# Nanobody mutations against the ribonuclease E inhibitor RraB

Target, RraB from Pyxidicoccus (possibly a single domain): MSGKAGSDSTPAVVAEALALRELLQSTANPSTPHCFQHYLYFPSRDVGTAVAQQLQARGFTVESRLGADGVNWLVLASHHLPLEPRIVEAARSSLEQLAREHGGEYDGWEAAPVTE

Starting nanobody, numbered sequentially along the chain: QVQLVESGGGLVQAGGSLRLSCAASGRTSSIYNMGWFRQAPGKEREFVAAIRWSGGSTYYADSVKGRFTISRDNAKNTVYLQMNSLKPEDTAVYYCAAASLFKPIRSPRAYDYWGQGTQVTVSS

A model of the two together, with the target as the first chain:
């Protein structure tokens, strides 16, 4: 049962659940895996590059570049997930932790159906 | 569908202040992030400031930190950008943007809805 996530319904958990519900309602292919792009930001190119290499080794497709704020380094990591709340939450939580461990920040995800 | 209307742009002398407003209407219950971007002639659109609707965390481009403040009025579905200590390099068209649902906050590609823009001109 879980009308809430843990004892403190964090804004990210609630917002993510709403986003998945909306995506399930609007996508042409709700039963297929989706390509999730995760946005991670780091305080330097060196740190961002090291994390990008780690994520590539874990099977993510990764882009690495200066972020839109002109200061922080963006690591954009993509992989395929089903539109299942617990699976998406686990992926987000893992990447949030990875970002924090390297002095960075997880900024969110976008998703689109996998194309051939 | 979300519509965004900016207001508050204009001409101001360097060192002055200006306050931009952006009112959201339509399907506003799904707004997750709102922010401001700007584009000067001949340059790419750049991130200025944004706020996560839930929790209220704020984010700023380095070039505006300490001078600009983003805030919101949840009852009016409106965000404000208070711009102090304005410089000529702040001259640009300022765009309000909103992202529905869980989305990254600092990337323009993550924003689904955009206003038509309001001109800010800072004279020396």

All structures and binding effects were computed, and none was tested by experiment.

(1) F102R was predicted to weaken binding, so the starting sequence remained the parent. In the nanobody's CDR3, F102 had nestled among target residues A12, A15, E16, R92, Y106, G108 and W109, between a helix and a strand. The arginine variant could not be placed reliably. A flexible cation probably suited this partly nonpolar site less than a flat ring did.

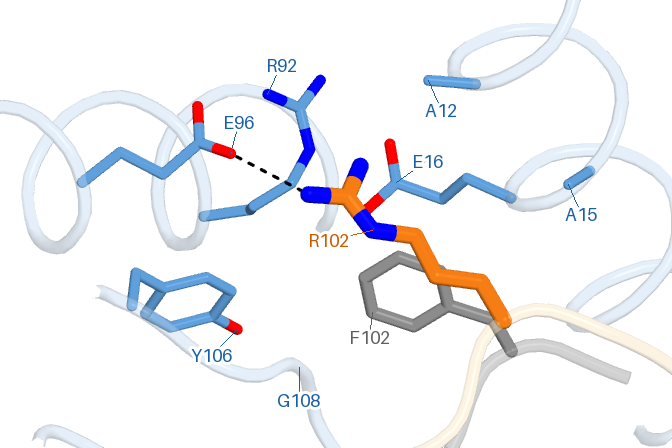
F102R beside target A15, E16, R92 and Y106, with the old side chain gray, the new one orange and target residues blue. Only one of the repeated predictions is pictured each time, with dashes for its possible hydrogen bonds; the text follows the consensus of the predictions, so the two can differ.

(2) P104L, also in CDR3, was disfavored by the calculation. The proline had lain against target Y39 and the strand from D107 to E110, whereas leucine left the binding mode uncertain. Proline's compact ring may both fit this surface and hold the loop in shape.

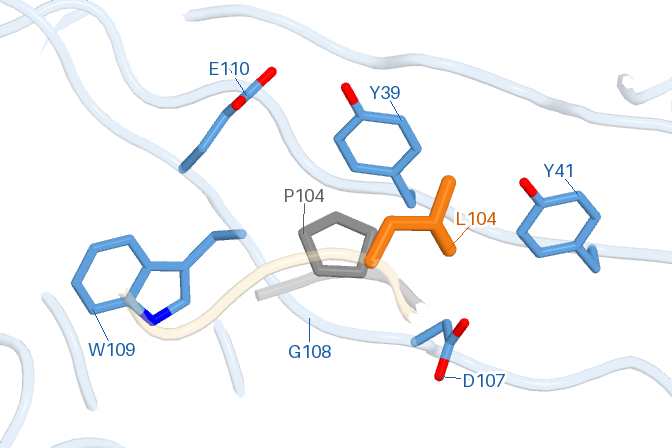
P104L with target Y39, Y41 and D107 to E110.

(3) R106S underperformed in silico. This CDR3 arginine had rested on target Y41, formed salt bridges with D69 and E105, and hydrogen-bonded through its backbone to D107. Serine lacks the reach and charge to engage these acids, which may explain why no dependable complex emerged.

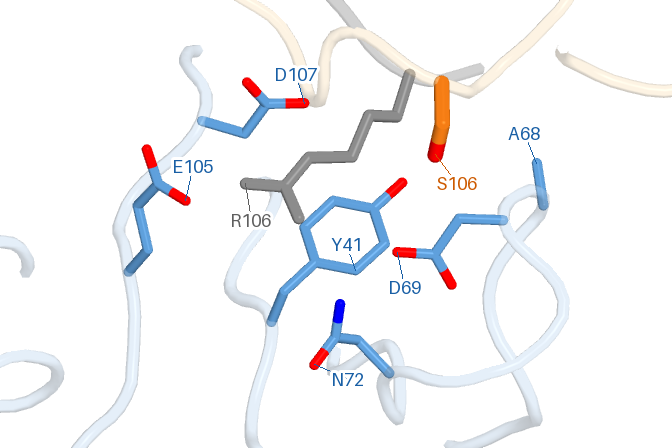
R106S laid onto the earlier pose, with target Y41, D69, E105 and D107.

(4) L101Y was predicted to strengthen binding and was adopted into the parent sequence. Like leucine, the CDR3 tyrosine contacted L18, A19 and E22 on the target helix, but it also hydrogen-bonded to E22. Adding a polar group while keeping nonpolar contact plausibly accounted for the gain.

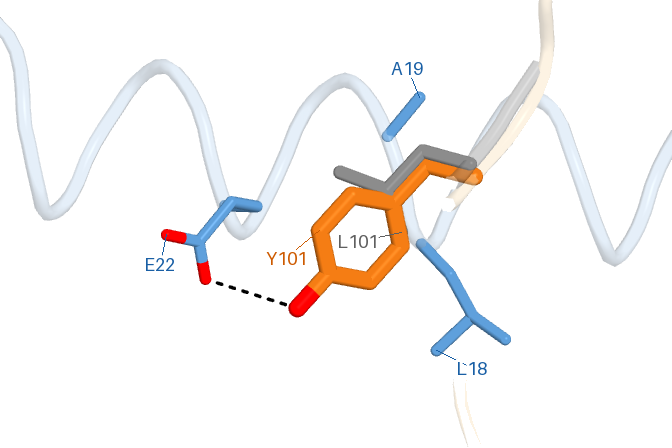
L101Y with target L18, A19 and E22.

(5) G55S left predicted binding essentially unchanged and was not retained. The CDR2 glycine had only grazed target S9, and serine made no lasting contact, consistent with a position at the margin of the interface.

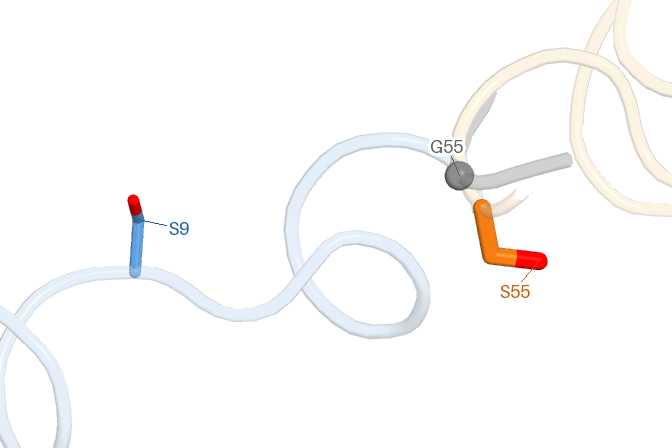
G55S near target S9.

(6) S107L was strongly disfavored by the calculation. The small CDR3 serine had sat against target Y39, and with leucine no reliable arrangement was found. The branched side chain may have been too bulky for that space.

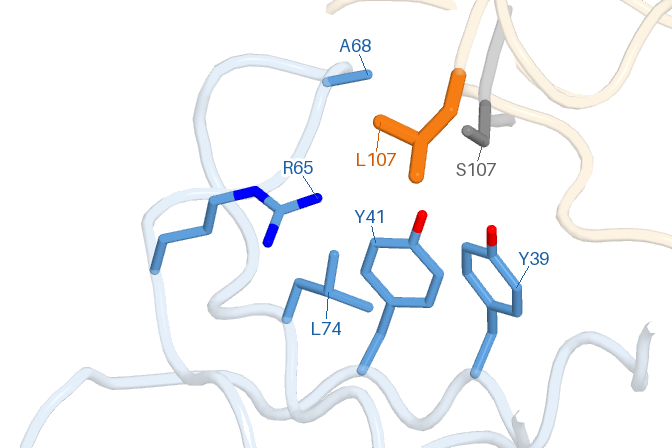
S107L laid onto the earlier pose, with target Y39, Y41, R65, A68 and L74.

(7) A110R underperformed by a wide margin in silico. The alanine, in CDR3, had just brushed target E110. Although arginine might in principle pair with that glutamate, the model gave no trustworthy complex. The slight original contact did not explain so large a loss, though crowding was a possibility.

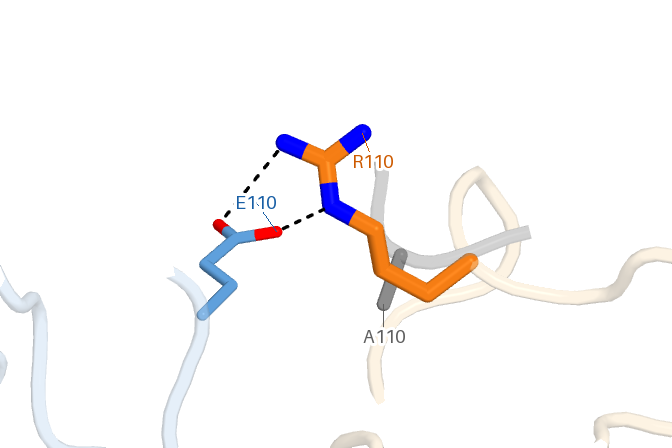
A110R near target E110.

(8) R52G was predicted to weaken binding greatly. It removed the CDR2 side chain that had formed a salt bridge with target D107, and the nanobody's placement became uncertain. The charge pair probably helped anchor it to the strand, and glycine may also have loosened the loop.

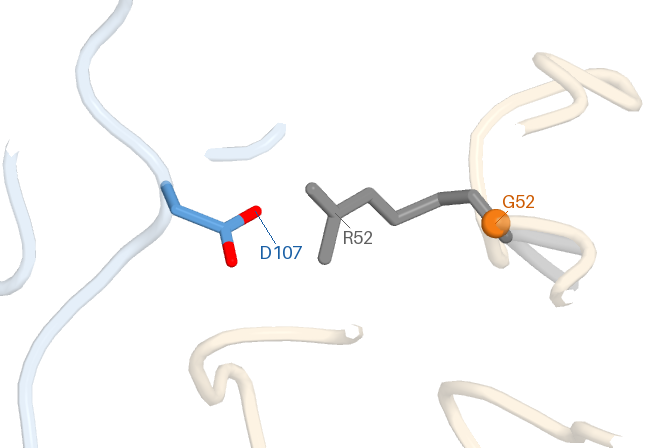
R52G laid onto the earlier pose, with target D107.

(9) A110M was disfavored by the calculation. Methionine reached target Y39 and E110, beyond alanine's glancing contact, and nanobody R52 gained a hydrogen bond to the backbone of target D107. However, nanobody P104 lost contact with target E110, S107 lost target Y39, and framework D62 lost its backbone hydrogen bond with target D69. Together with A110R, this suggested that long side chains here disturbed their neighbors.

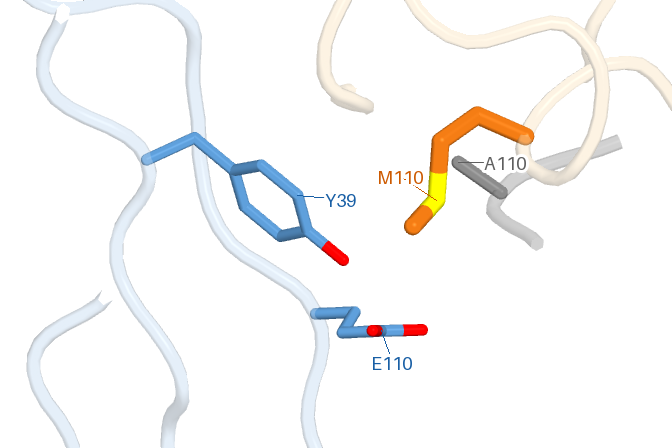
A110M with target Y39 and E110.

(10) F102N caused a large drop in predicted binding. The phenylalanine had been touching target A15, E16, R92, Y106, G108 and W109, and the asparagine variant had no well-defined position on the target. A small amide, like arginine earlier, appeared to be a poor substitute for the ring.

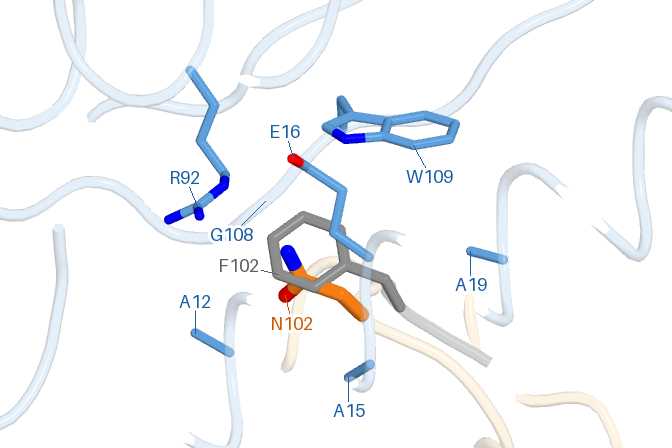
F102N with target A15, E16, R92, G108 and W109.

(11) Y59R markedly underperformed in silico. The CDR2 tyrosine had both leaned on target E105 and hydrogen-bonded to it. Arginine offered a complementary charge, yet yielded no credible complex. The rigid ring and its hydroxyl placement may have mattered more than charge, particularly as nanobody R106 already paired with this glutamate.

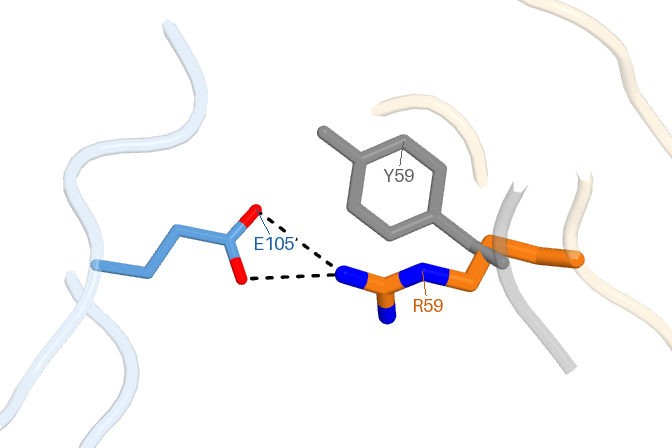
Y59R beside target E105.

(12) G55N was predicted to weaken binding. Asparagine made no persistent target contact in place of glycine's faint one with S9. Elsewhere, the backbone of nanobody W53 gained a hydrogen bond to target S9, while nanobody S107 lost contact with target Y39. These shifts did not clearly explain why asparagine was costly when serine had been neutral.

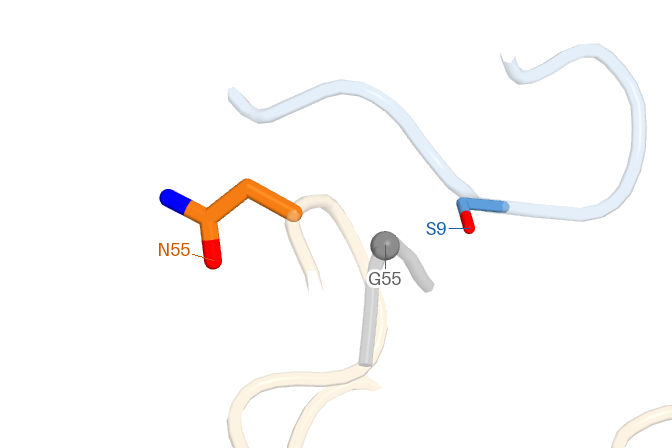
G55N near target S9.

(13) R106V was heavily disfavored by the calculation. In the parent sequence, the arginine lay on target Y41, formed salt bridges with D69, E105 and D107, and made a backbone hydrogen bond to D107. Valine, like serine, gave an unresolved binding mode. Since both polar and nonpolar short replacements fared poorly, arginine's length and charge were probably needed.

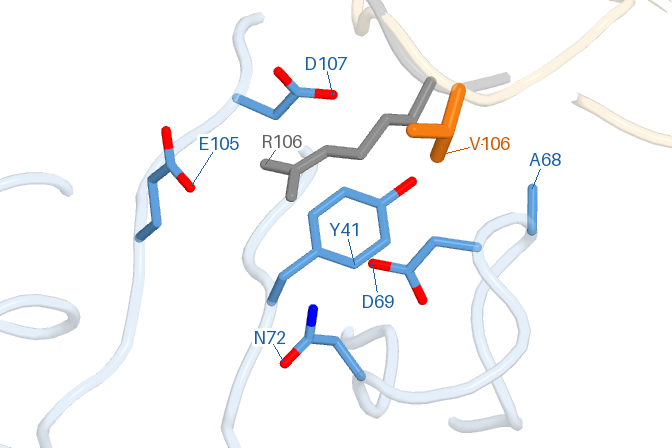
R106V laid onto the earlier pose, with target Y41, D69, E105 and D107.

(14) I105D was predicted to weaken binding severely. The CDR3 isoleucine had hydrogen-bonded through its backbone to target D107. Aspartate could in principle keep that bond, but the variant could not be positioned with confidence. Repulsion from D107 and nearby target acids was a plausible cause.

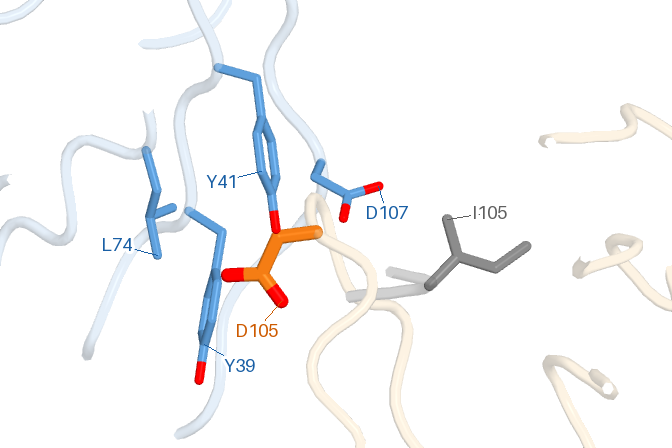
I105D laid onto the earlier pose, with target Y39, Y41, L74 and D107.

(15) Y32W outperformed the parent sequence in silico and was carried forward alongside L101Y. The CDR1 tyrosine had touched target A15, and tryptophan kept this contact while extending to T10. The larger ring probably covered more of the surface near the start of the helix.

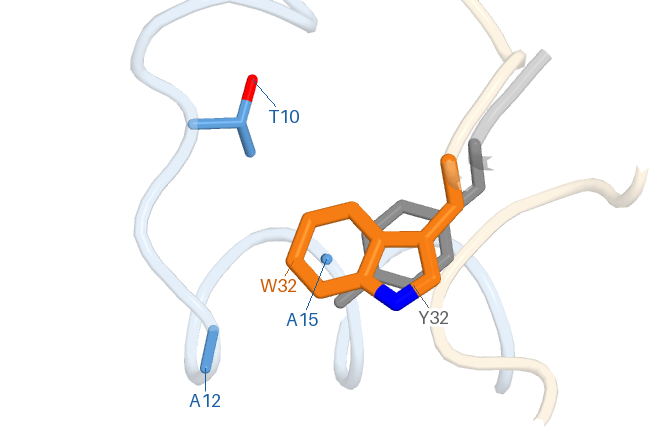
Y32W with target T10, A12 and A15.

(16) F102H was favored by the calculation and joined the parent sequence. Histidine kept contact with target A15 and W109, gave up A12, E16, R92, Y106 and G108, and added A19 and a backbone-to-backbone hydrogen bond with W109. Nanobody Y101 left target L18 and A19 for P11, and S54 exchanged a hydrogen bond to the target T10 backbone for contact with P11. Nanobody R52 also gained a hydrogen bond to the target D107 backbone. Unlike arginine or asparagine, histidine preserved an aromatic ring, and its smaller size may have let the loop settle against the strand.

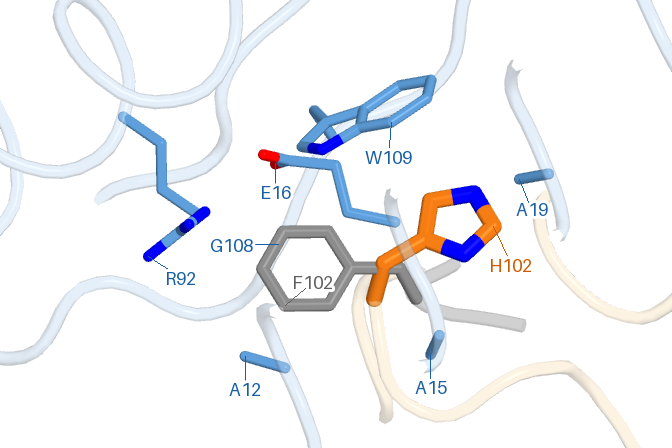
F102H with target A15, E16, A19, R92 and W109.

(17) S107L, now made in the updated parent sequence, again underperformed substantially in silico and was discarded. Serine had still been resting against target Y39, and leucine once more left the complex ill-defined. The intervening mutations evidently had not relieved the apparent crowding.

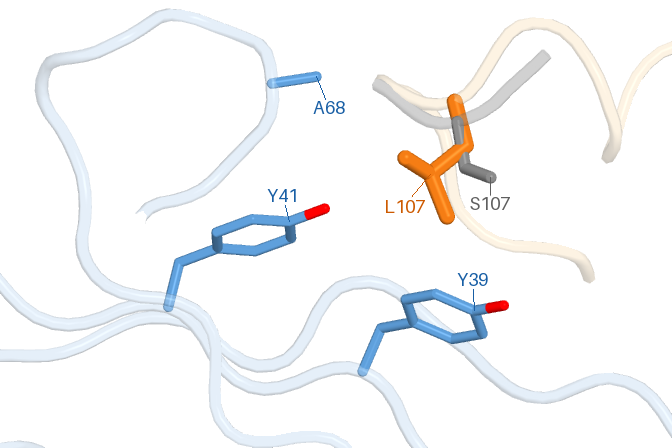
S107L with target Y39, Y41 and A68.

The best design carried Y32W+L101Y+F102H. It had a confidently modeled interface and was predicted to bind far better than the starting nanobody.

Final sequence: QVQLVESGGGLVQAGGSLRLSCAASGRTSSIWNMGWFRQAPGKEREFVAAIRWSGGSTYYADSVKGRFTISRDNAKNTVYLQMNSLKPEDTAVYYCAAASYHKPIRSPRAYDYWGQGTQVTVSS

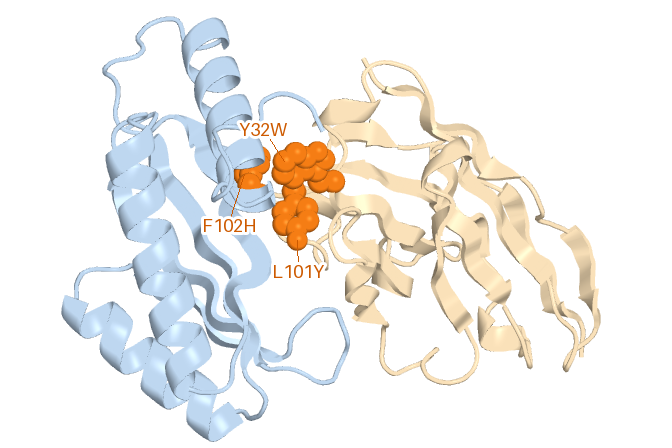
The final complex, with the target pale blue, the nanobody pale orange and the side chains that differ from the start as orange spheres.

The predictions favored a binder that met the target's acidic strand and neighboring loop with precisely placed partners. Nanobody R52 paired with target D107, R106 with D69, E105 and D107, and Y59 hydrogen-bonded to E105. The backbones of nanobody residues 102, 105 and 106 also bonded to this strand. Near target Y39 and E110, compact side chains were preferred, namely the nanobody's P104, S107 and A110. Framework F47 and D62 contacted the target loop around D69, although neither was varied.

Toward the target helix, the calculations favored aromatic side chains: tryptophan at nanobody position 32, tyrosine at 101 and histidine at 102. Their contacts were less fixed. In the final model, Y101 lay against target P11, A12 and A15, nanobody R27 paired with target E22, and W32 was no longer among the clear contacts.

The changes to avoid, according to the predictions, were shortening R52 or R106, placing an acid at 105, adding bulk at 104, 107 or 110, and replacing the rings at 59 or 102 with the nonaromatic residues tried. Position 55 offered no gain. Despite the target's many acidic residues, every newly introduced arginine was disfavored, suggesting that positive charge helped only where it also fit.